Side-chain requirements for an antibody Fv directed at a STAS/SEC14 domain-containing protein

The target was a STAS/SEC14 domain-containing protein from Flavobacteriaceae, or possibly one domain of it, with the sequence: MSMFYNYDLGGAKIFIFDEFLVNQIEEGETVTPKDNEILRKIIDRHFSNKPVIYISNRHFSYSVDPLTYLTTSKIHNLLAIAIVTDKPVARDNAQFESNFYSKPFKIFDTLSQAMEWVHKVILEEYEG

The starting binder was an antibody Fv: VH: EVTLKESGPALVKPTQTLTLTCTFSGFSLTRGDVWVGWIRQPPGKALEWLANINGDDNKSYNPSLKNRLTISKDTSKNQVVLTMTNMDPVDTATYYCARIEKNAFAVWGQGTMVTVSS VL: DIQMTQSPSSLSASVGDRVTITCLASEDILSLLAWYQQKPGKAPKLLIYAASKLQSGVPSRFSGSGSGTDYTLTISSLQPEDFATYYCQQDFGPPQTFGGGTKVEIK

Folding the sequences together gives this model.
């Protein structure tokens, strides 16, 4: 998998790959349901109706309004969310957040582990 | 300080292949969030994007020119190379390379004029 | 592809005038818009990124505004050194595309 586009949105960096995107939120930000409209437009631009997986790379400390995930679930071609963190507090926060997302949601220690899982999910989707 | 400089032939005959080199300093093209792009400008006309490459060797091309363009890099020499096949007089332009920062062409080379003529 | 329509194509103004240049995108570009200045025989110079953010070293008389599809570059008090052609460019999606340019002439 290789990256072909990125965005620096001031409060977040988003990296676009063929079958997934990686979102890295900056220190001290708060993610709200309004941020999902931006995400949806980016997904529409680069993936249209193709399956895509969202990877949250939690390198910095930030807050997520848990209701954000209810609207993220409505993005029909977004198959799953992967959270990457090696910090116990961030892992606990992500575990709580998983209760608000209705599709597959997994937490990984490394980006490489998340990408391996993404590859499997995408292959299963296309192979049927 | 970030700088870029284009080099290559000033004159190319129709049907020939153009090879341009961008030599840069002040940064390394080794990370996926670092990009260098090529842009051209025909005399008296607007700017046109050609191709981008990043430190992970990810590439994107202008779809209107995709079959004619190849972009590559040599990280050890701080160089990006653009190859454009089947040159035509309409490809006469100044060719620029630029460092991409914050979704903009933040630092530009001085440009190199390429004339395509019999 | 996202088309950028820039207006006017040229203008003449006096030193001290307020100058406004408009750029329309064919679709929402999420404020991922840059403005460049190009003087004759020189490479473009970045003025504004992210629609409204001033690039380091650019005089504060330059400002950018807008959102969605409509964007504006303003020069609050035109100076003799501002004689140039100005281009907008969208960064939302490949291919990156430029406006047709606005040539500013100083009387």
């Amino acid at each position: 998998m290789s990256m072909f586009y990125n965005y620096d949105l001031g409060g977040a960096k988003i990296f676009i790959f063929d079958e997934f995107l990686v979102n890295q939120i900056e220190e001290g930000e708060t993610v709200t349901p309004k941020d999902n409209e931006i995400l949806r437009k980016i997904i529409d631009r680069h993936f249209s109706n193709k399956p895509v997986i969202y990877i949250s790379n939690r390198h910095f400390s930030y807050s997520v309004d848990p209701l954000t995930y209810l609207t993220t679930s409505k993005i029909h071609n977004l198959l799953a969310i992967a959270i990457v963190t090696d910090k116990p507090v961030a892992r606990d926060n992500a575990q709580f957040e998983s209760n608000f997302y209705s599709k597959p949601f997994k937490i990984f220690d490394t980006l490489s582990q998340a990408m391996e899982w993404v590859h499997k999910v995408i292959l299963e989707e296309y192979e049927g | 300080e970030v700088t870029l400089k284009e080099s290559g032939p000033a004159l190319v005959k129709p049907t020939q292949t153009l090879t341009l080199t961008c030599t840069f300093s002040g940064f390394s093209l080794t990370r996926g969030d670092v990009w260098v792009g090529w842009i051209r400008q025909p005399p008296g006309k607007a700017l046109e994007w050609l191709a981008n490459i990043n430190g992970d060797d990810n590439k994107s091309y202008n779809p209107s020119l995709k079959n004619r363009l190849t972009i590559s890099k040599d990280t050890s020499k701080n160089q990006v190379v653009l190859t454009m096949t089947n040159m035509d007089p309409v490809d006469t332009a100044t060719y620029y390379c630029a460092r991409i920062e914050k979704n903009a062409f933040a630092v530009w080379g001085q440009g190199t004029m390429v004339t395509v003529s019999s | 592809d996202i088309q950028m329509t820039q207006s006017p194509s040229s203008l003449s103004a006096s030193v001290g005038d307020r100058v406004t240049i408009t750029c329309l995108a064919s679709e929402d570009i999420l404020s991922l818009l840059a403005w460049y200045q190009q003087k004759p025989g020189k490479a473009p110079k970045l003025l504004i990124y992210a629609a409204s953010k001033l690039q380091s070293g650019v005089p504060s008389r330059f400002s950018g505004s807008g959102s969605g599809t409509d964007y504006t570059l303003t020069i609050s008090s035109l100076q003799p050194e501002d004689f140039a052609t100005y281009y907008c460019q969208q960064d939302f999606g490949p291919p990156q595309t430029f406006g047709g340019g606005t040539k500013v002439e100083i009387k």

The target site comprised strand residues F4, Y5, N6, Y7, D8 and F15, loop residues S2, M3 and L9, and helical residues I38, K41, I42, R45 and H46. Numbering is sequential along each chain rather than by an antibody scheme, and binder residues are marked VH or VL. All structures and binding effects described here were computed, and none was measured. Each variant was made from, and compared with, the best design so far, termed the incumbent.

1. VL L30Y replaced a CDR-L1 leucine that lay against target K41. Once this change was made, the predicted interaction with the target was undermined, and the starting design remained the incumbent. The variant could not be placed reliably on the target, so it is only an inference that an aromatic ring was too bulky beside the helix.

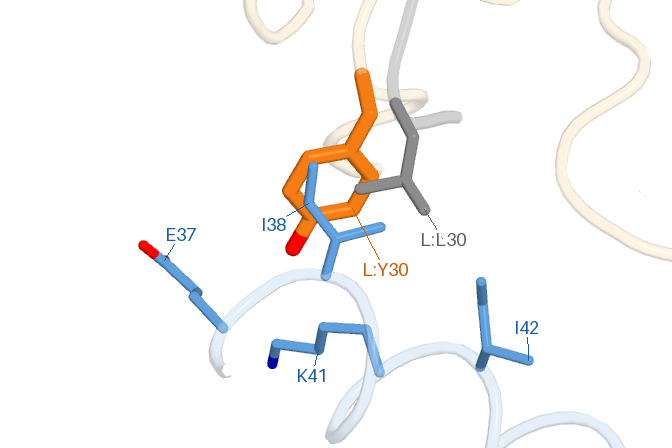
VL L30Y near target E37, I38, K41 and I42, with the old side chain in gray, the new one in orange and target residues in blue. Here and below, any dashes link polar atoms that lie close in one sampled model; the discussion ignores those that don't recur across predictions.

2. VH N103R altered a CDR-H3 asparagine that hydrogen-bonded to the backbone of target N6 and D8. This variant was predicted to engage the target less strongly than the incumbent did and was set aside. Its binding geometry was uncertain. A short amide can both donate and accept hydrogen bonds along a strand, an arrangement that arginine probably could not reproduce.

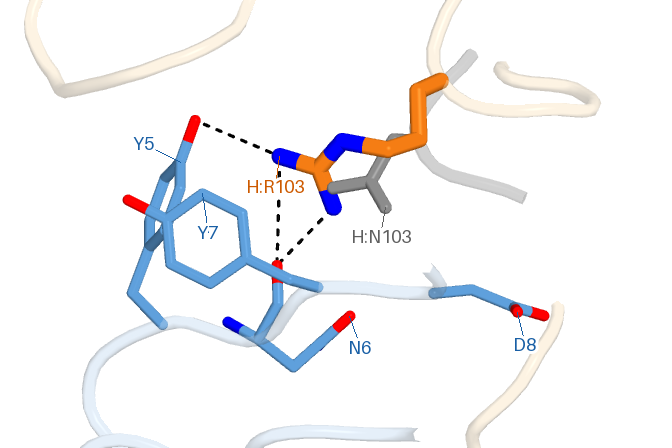
VH N103R with target Y5, N6, Y7 and D8.

3. VL L30W exchanged the leucine touching target K41 for tryptophan. With this change, affinity was expected to decrease, and leucine was kept. No dependable complex emerged, but the result agreed with that for tyrosine in suggesting limited room for large rings.

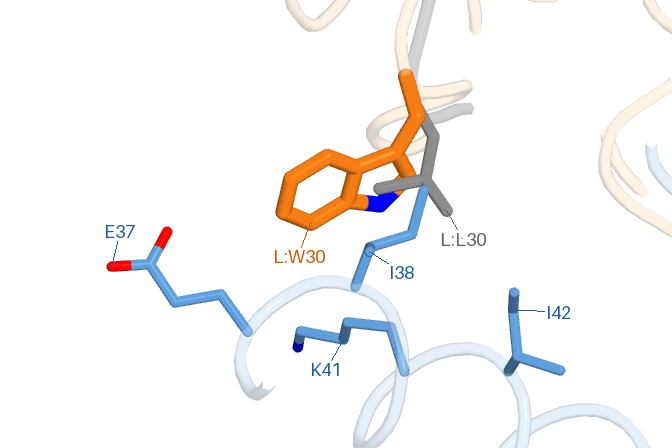
VL L30W beside target E37, I38, K41 and I42.

4. VH N58H + VL D28E changed a CDR-H2 asparagine resting on target S2 and M3 and a CDR-L1 aspartate salt-bridged to target K41. Once both changes were made, the modelled interaction was greatly strengthened, and the variant became the incumbent. VH H58 lay against target F4, VH W35 gained a hydrogen bond to target N6, VH N54 bonded to the backbone of target M3, and VH D56 met target S2. VL E28 still touched target K41 but formed no salt bridge, and the bridge from VL E27 to target R45 also lapsed. A closer fit of VH plausibly outweighed these losses, although neither change was tested alone.

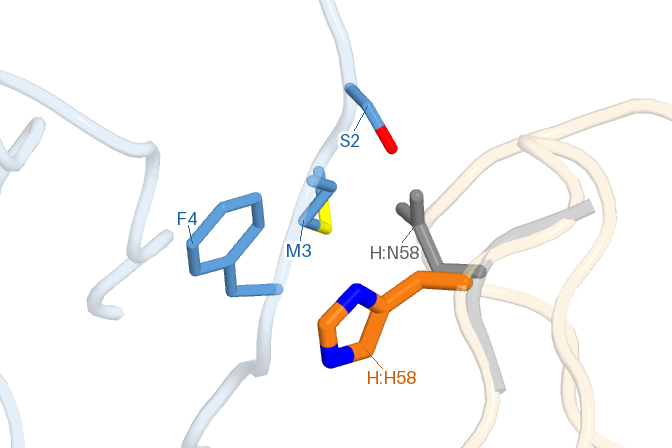
VH N58H with target S2, M3 and F4, the old binder superposed on the new pose.

5. VL L32K put a charge in place of a CDR-L1 leucine that contacted target Y7 and L9. The variant was predicted to engage the target far less strongly than the incumbent did and was dropped. The lysine still touched target Y7 and bonded to the backbone of N6, but no longer met L9. The recently gained contacts of VH W35, N54 and D56 disappeared, though the VL E27 salt bridge returned. A new hydrogen bond apparently could not repay the cost of placing a charge on a hydrophobic patch.

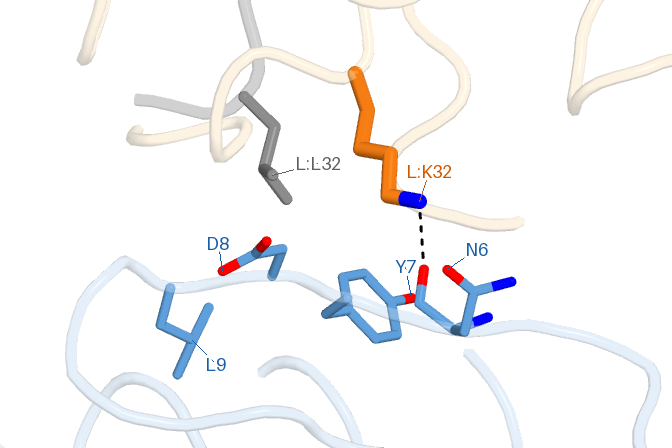
VL L32K with target N6, Y7, D8 and L9.

6. VH G32N + VH D33L + VH D56E involved two CDR-H1 residues that grazed target M3 and N6, with VH D33 also brushing target F15. VH D56, in CDR-H2, touched target S2 and bonded to the backbone of M3. With these changes, affinity was expected to fall sharply, so the incumbent stood. VH L33 met target M3 and F15, but VH N32 and E56 made no lasting contact. VH N54 and VL G93 lost backbone bonds, and VH H58 shifted from target F4 to S2. Disruption around CDR-H2 may have outweighed contacts gained with target R45 and H46.

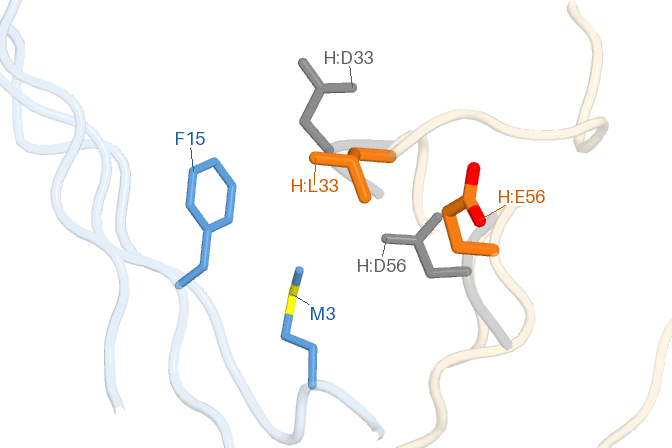
VH D33L + VH D56E with target M3 and F15, the old binder superposed on the new pose.

7. VH D56A + VL L32H replaced the aspartate engaging target S2 and M3 and the leucine covering target Y7 and L9. Once the pair was introduced, the predicted interaction was severely undermined, and neither change was retained. No trustworthy arrangement was obtained. Removing a hydrogen-bond acceptor and adding polarity at a hydrophobic contact were both plausible causes.

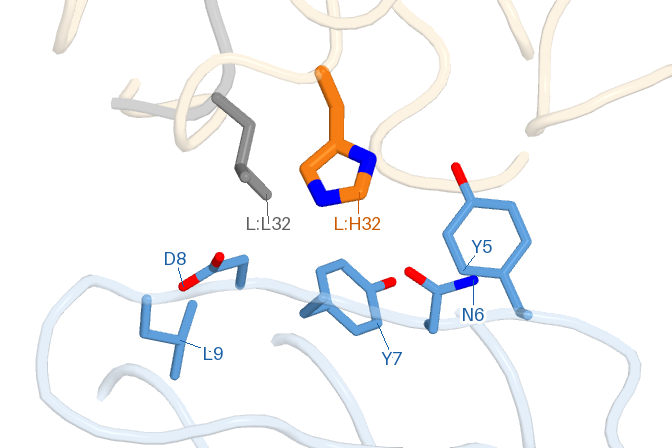
VL L32H with target Y5, N6, Y7, D8 and L9.

8. VH S60H enlarged a CDR-H2 serine that had no persistent contact with the target. This variant was predicted to engage the target more strongly than the incumbent did, and replaced it. The histidine hydrogen-bonded to the backbone of target F4 and leaned against Y5. VL E27 regained its salt bridge to target R45, while VL G93 lost its backbone bond to that residue. The gain belonged to this single change, probably because imidazole spanned a gap that serine could not, offering both a polar nitrogen and a flat surface.

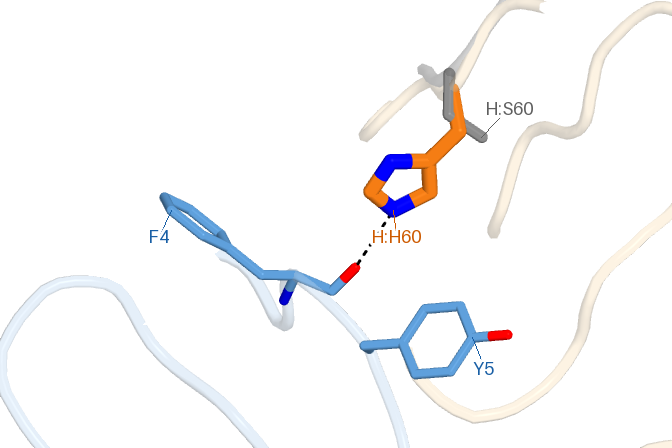
VH S60H with target F4 and Y5.

9. VL D91Y + VL F92Y altered adjacent CDR-L3 residues. VL D91 hydrogen-bonded to target Y5, while VL F92 made a backbone bond to target Y7 and nestled among Y7, K41, I42 and R45. With two tyrosines here, affinity was expected to decrease greatly, and the incumbent was kept. The complex could not be modelled with confidence. A ring at VL 91 may have crowded the strand, or the hydroxyl at VL 92 may have suited its largely nonpolar surroundings poorly.

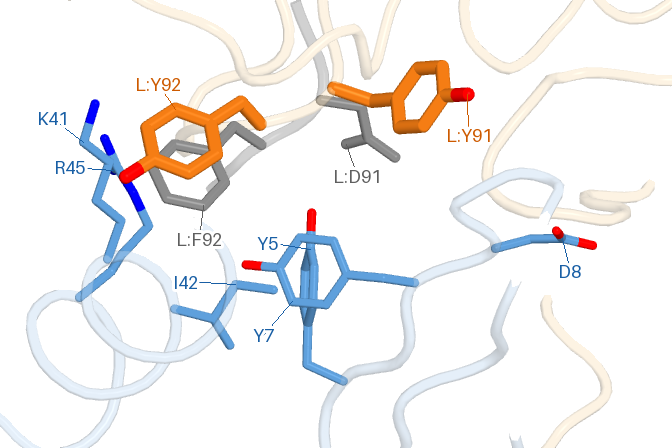
VL D91Y + VL F92Y with target Y5, Y7, D8, K41, I42 and R45.

10. VH N103L + VL E28Q + VL F92R replaced the asparagine bonded to target N6 and D8, the glutamate touching target K41, and the phenylalanine between target Y7 and the helix. Once these changes were made, the computed interaction was much weakened, and the variant was discarded. Its contacts could not be assigned. Leucine cannot form side-chain hydrogen bonds, and arginine would bring positive charge near target K41 and R45, so either may have contributed.

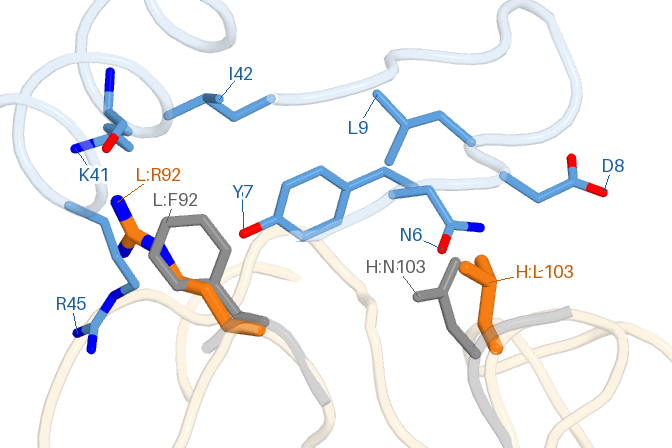
VH N103L + VL F92R with target N6, Y7, D8, L9, K41, I42 and R45, overlaid on the incumbent's pose.

11. VL L30I substituted an isomer for the leucine, which in this incumbent touched target I38 and I42. The variant was predicted to engage the target about as strongly as the incumbent did, and leucine stayed. Isoleucine rested against target K41 and I42. Taken with the aromatic variants, this suggested that the helix accepted a medium-sized aliphatic group with either branching pattern.

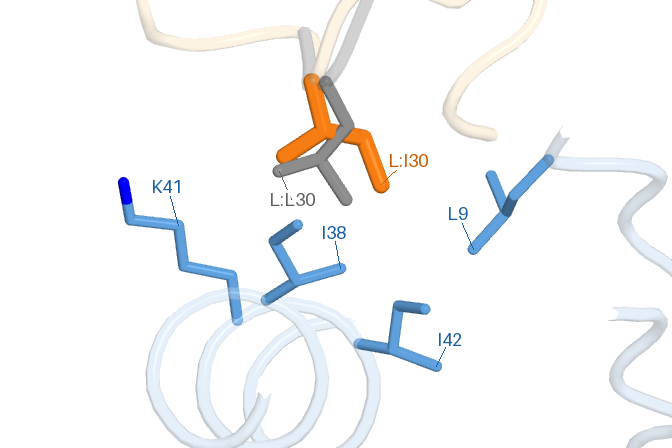
VL L30I with target L9, I38, K41 and I42.

12. VH G32L + VL F92E changed the glycine that skimmed target M3 and N6 and the phenylalanine seated among target Y7, K41, I42 and R45. With this pair, affinity was expected to drop steeply, and it was not carried forward. VL E92 kept the backbone bond to target Y7 and formed a salt bridge with R45, but gave up the packing against Y7, K41 and I42. VH L32 reached target F4 and F15, while VH N54 and D56 lost their hold on target S2 and M3, and VH R31 approached the like-charged target K13. Charge pairing probably could not replace the ring, although the VH disturbance offered a second explanation.

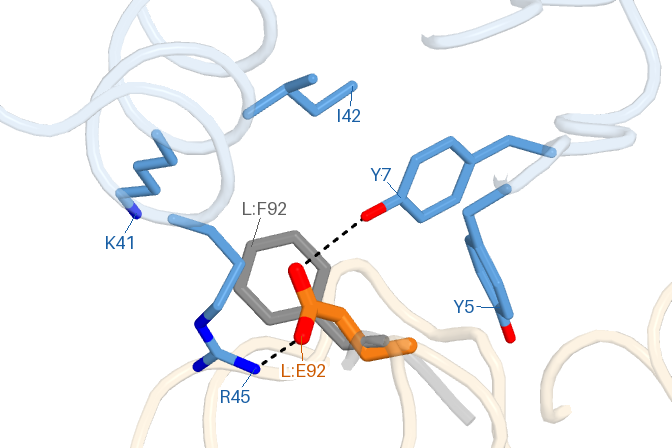
VL F92E with target Y5, Y7, K41, I42 and R45.

13. VH G32L + VH N103R replaced the same lightly contacting glycine and the asparagine that bonded to target N6 and D8 and touched Y7. Once both were changed, the predicted interaction was heavily undermined, leaving the incumbent in place. No reliable structure was available to explain this. The arginine had been unfavorable alone, but in an earlier design, so the leucine's share remained uncertain.

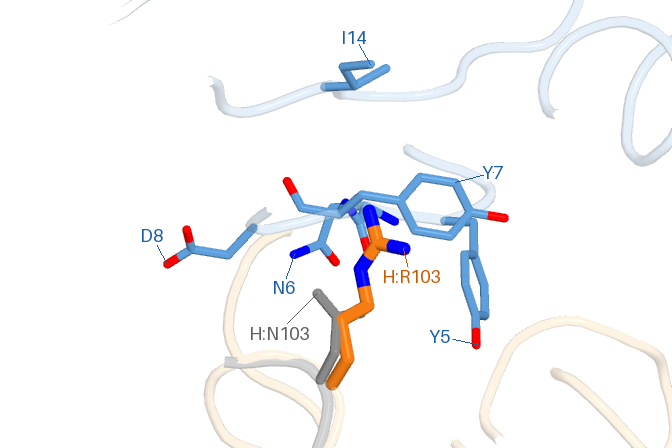
VH N103R with target Y5, N6, Y7, D8 and I14, overlaid on the incumbent's pose.

14. VH K102R + VL E28D + VL P95H changed a CDR-H3 lysine that scarcely reached target D8, the glutamate against target K41, and a CDR-L3 proline without stable target contact. The variant was predicted to engage the target more strongly than the incumbent did, and succeeded it. VH R102 lay against target D8, and VL D28, the starting residue, restored the salt bridge to target K41. VL H95 made no consistent contact. VH H58 gained a hydrogen bond to target S2, and VH H60 and VL D91 settled against target F4 and Y5, respectively. VL L30 left target I38, and VL D91 and F92 lost backbone bonds to target Y5 and Y7. Better-placed charged side chains were a plausible cause, but no change was isolated.

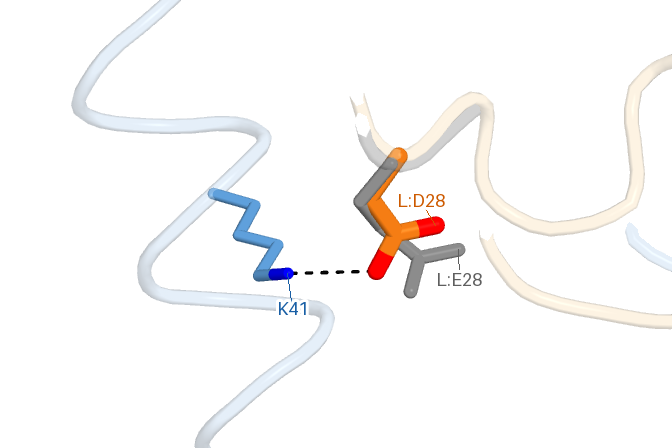
VL E28D with target K41.

15. VH R31D + VL D91T + VL G93D replaced a CDR-H1 arginine lacking steady contact, the aspartate bonded to target Y5, and a CDR-L3 glycine with backbone bonds to target Y7 and R45. With these changes, affinity was expected to stay roughly level, and the incumbent was retained. VH D31 remained unengaged, VL T91 made a backbone bond to target Y5, and VL D93 formed a salt bridge with target R45. Contacts gained by VL F92, P94 and Q96 accompanied losses at VH H58, VH H60 and VL I2, so the effects may have cancelled.

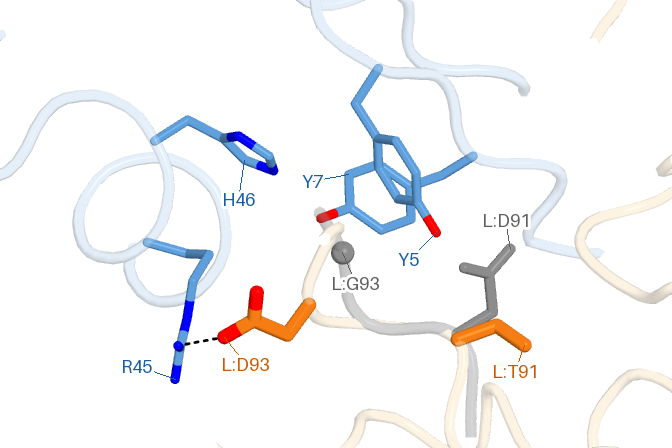
VL D91T + VL G93D with target Y5, Y7, R45 and H46.

16. VH N103I + VL P94F removed the asparagine bonded to target N6 and D8 and a CDR-L3 proline lying on target F4 and Y5. Once this was done, the modelled interaction was greatly undermined, and the variant was rejected. Its placement was unresolved. Loss of the amide's bonds, or a bulky residue in place of a loop-shaping proline, could have been responsible.

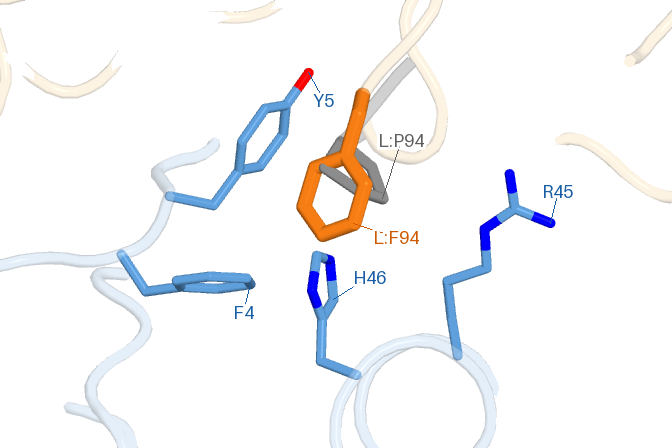
VL P94F with target F4, Y5, R45 and H46.

17. VH R102N + VL E27Q + VL P94V altered the arginine against target D8, the CDR-L1 glutamate paired with target R45, and the proline on target F4 and Y5. The variant was predicted to engage the target far less strongly than the incumbent did and was not adopted. Without a credible model of the complex, the loss of two complementary charges could not be distinguished from that of the proline.

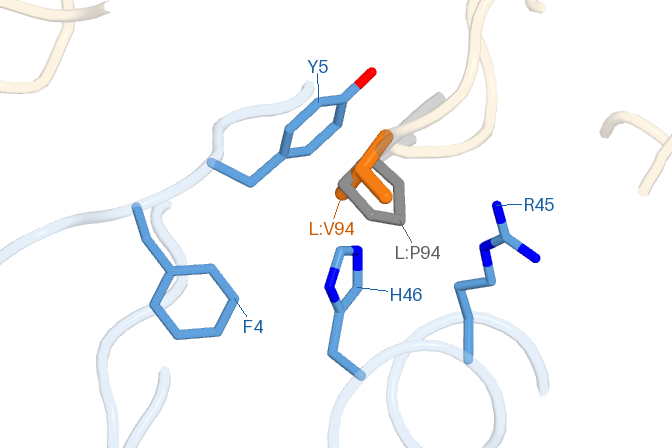
VL P94V with target F4, Y5, R45 and H46.

The best design overall was variant 14, which had a confidently modelled interface and far stronger predicted binding than the start. It differed from the start by VH N58H + VH S60H + VH K102R + VL P95H, giving the sequence: VH: EVTLKESGPALVKPTQTLTLTCTFSGFSLTRGDVWVGWIRQPPGKALEWLANINGDDHKHYNPSLKNRLTISKDTSKNQVVLTMTNMDPVDTATYYCARIERNAFAVWGQGTMVTVSS VL: DIQMTQSPSSLSASVGDRVTITCLASEDILSLLAWYQQKPGKAPKLLIYAASKLQSGVPSRFSGSGSGTDYTLTISSLQPEDFATYYCQQDFGPHQTFGGGTKVEIK

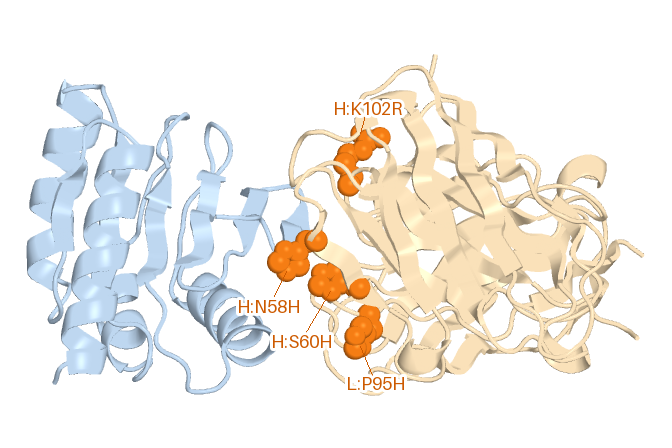
The final complex, with the target in pale blue, the binder in pale orange and side chains differing from the start as orange spheres.

Taken together, the predictions favored a binder that held both the target's N-terminal segment and its helix. Along the former, they favored polar side chains able to reach the backbone, namely VH N54, D56, H60 and N103, supported by VH W35, H58 and R102. Of the beneficial changes, only VH S60H was isolated. In VL, they favored nonpolar contacts: leucine at 32 against target Y7 and L9, leucine or isoleucine at 30 against the helix, phenylalanine at 92 between strand and helix, and proline at 94 against target F4 and Y5. Acidic VL E27 and D28 complemented target R45 and K41. Single changes argued against large aromatics at VL 30, lysine at VL 32 and arginine at VH 103. Combined changes argued, less directly, against replacing VH G32, VH D56, VL F92 or VL P94.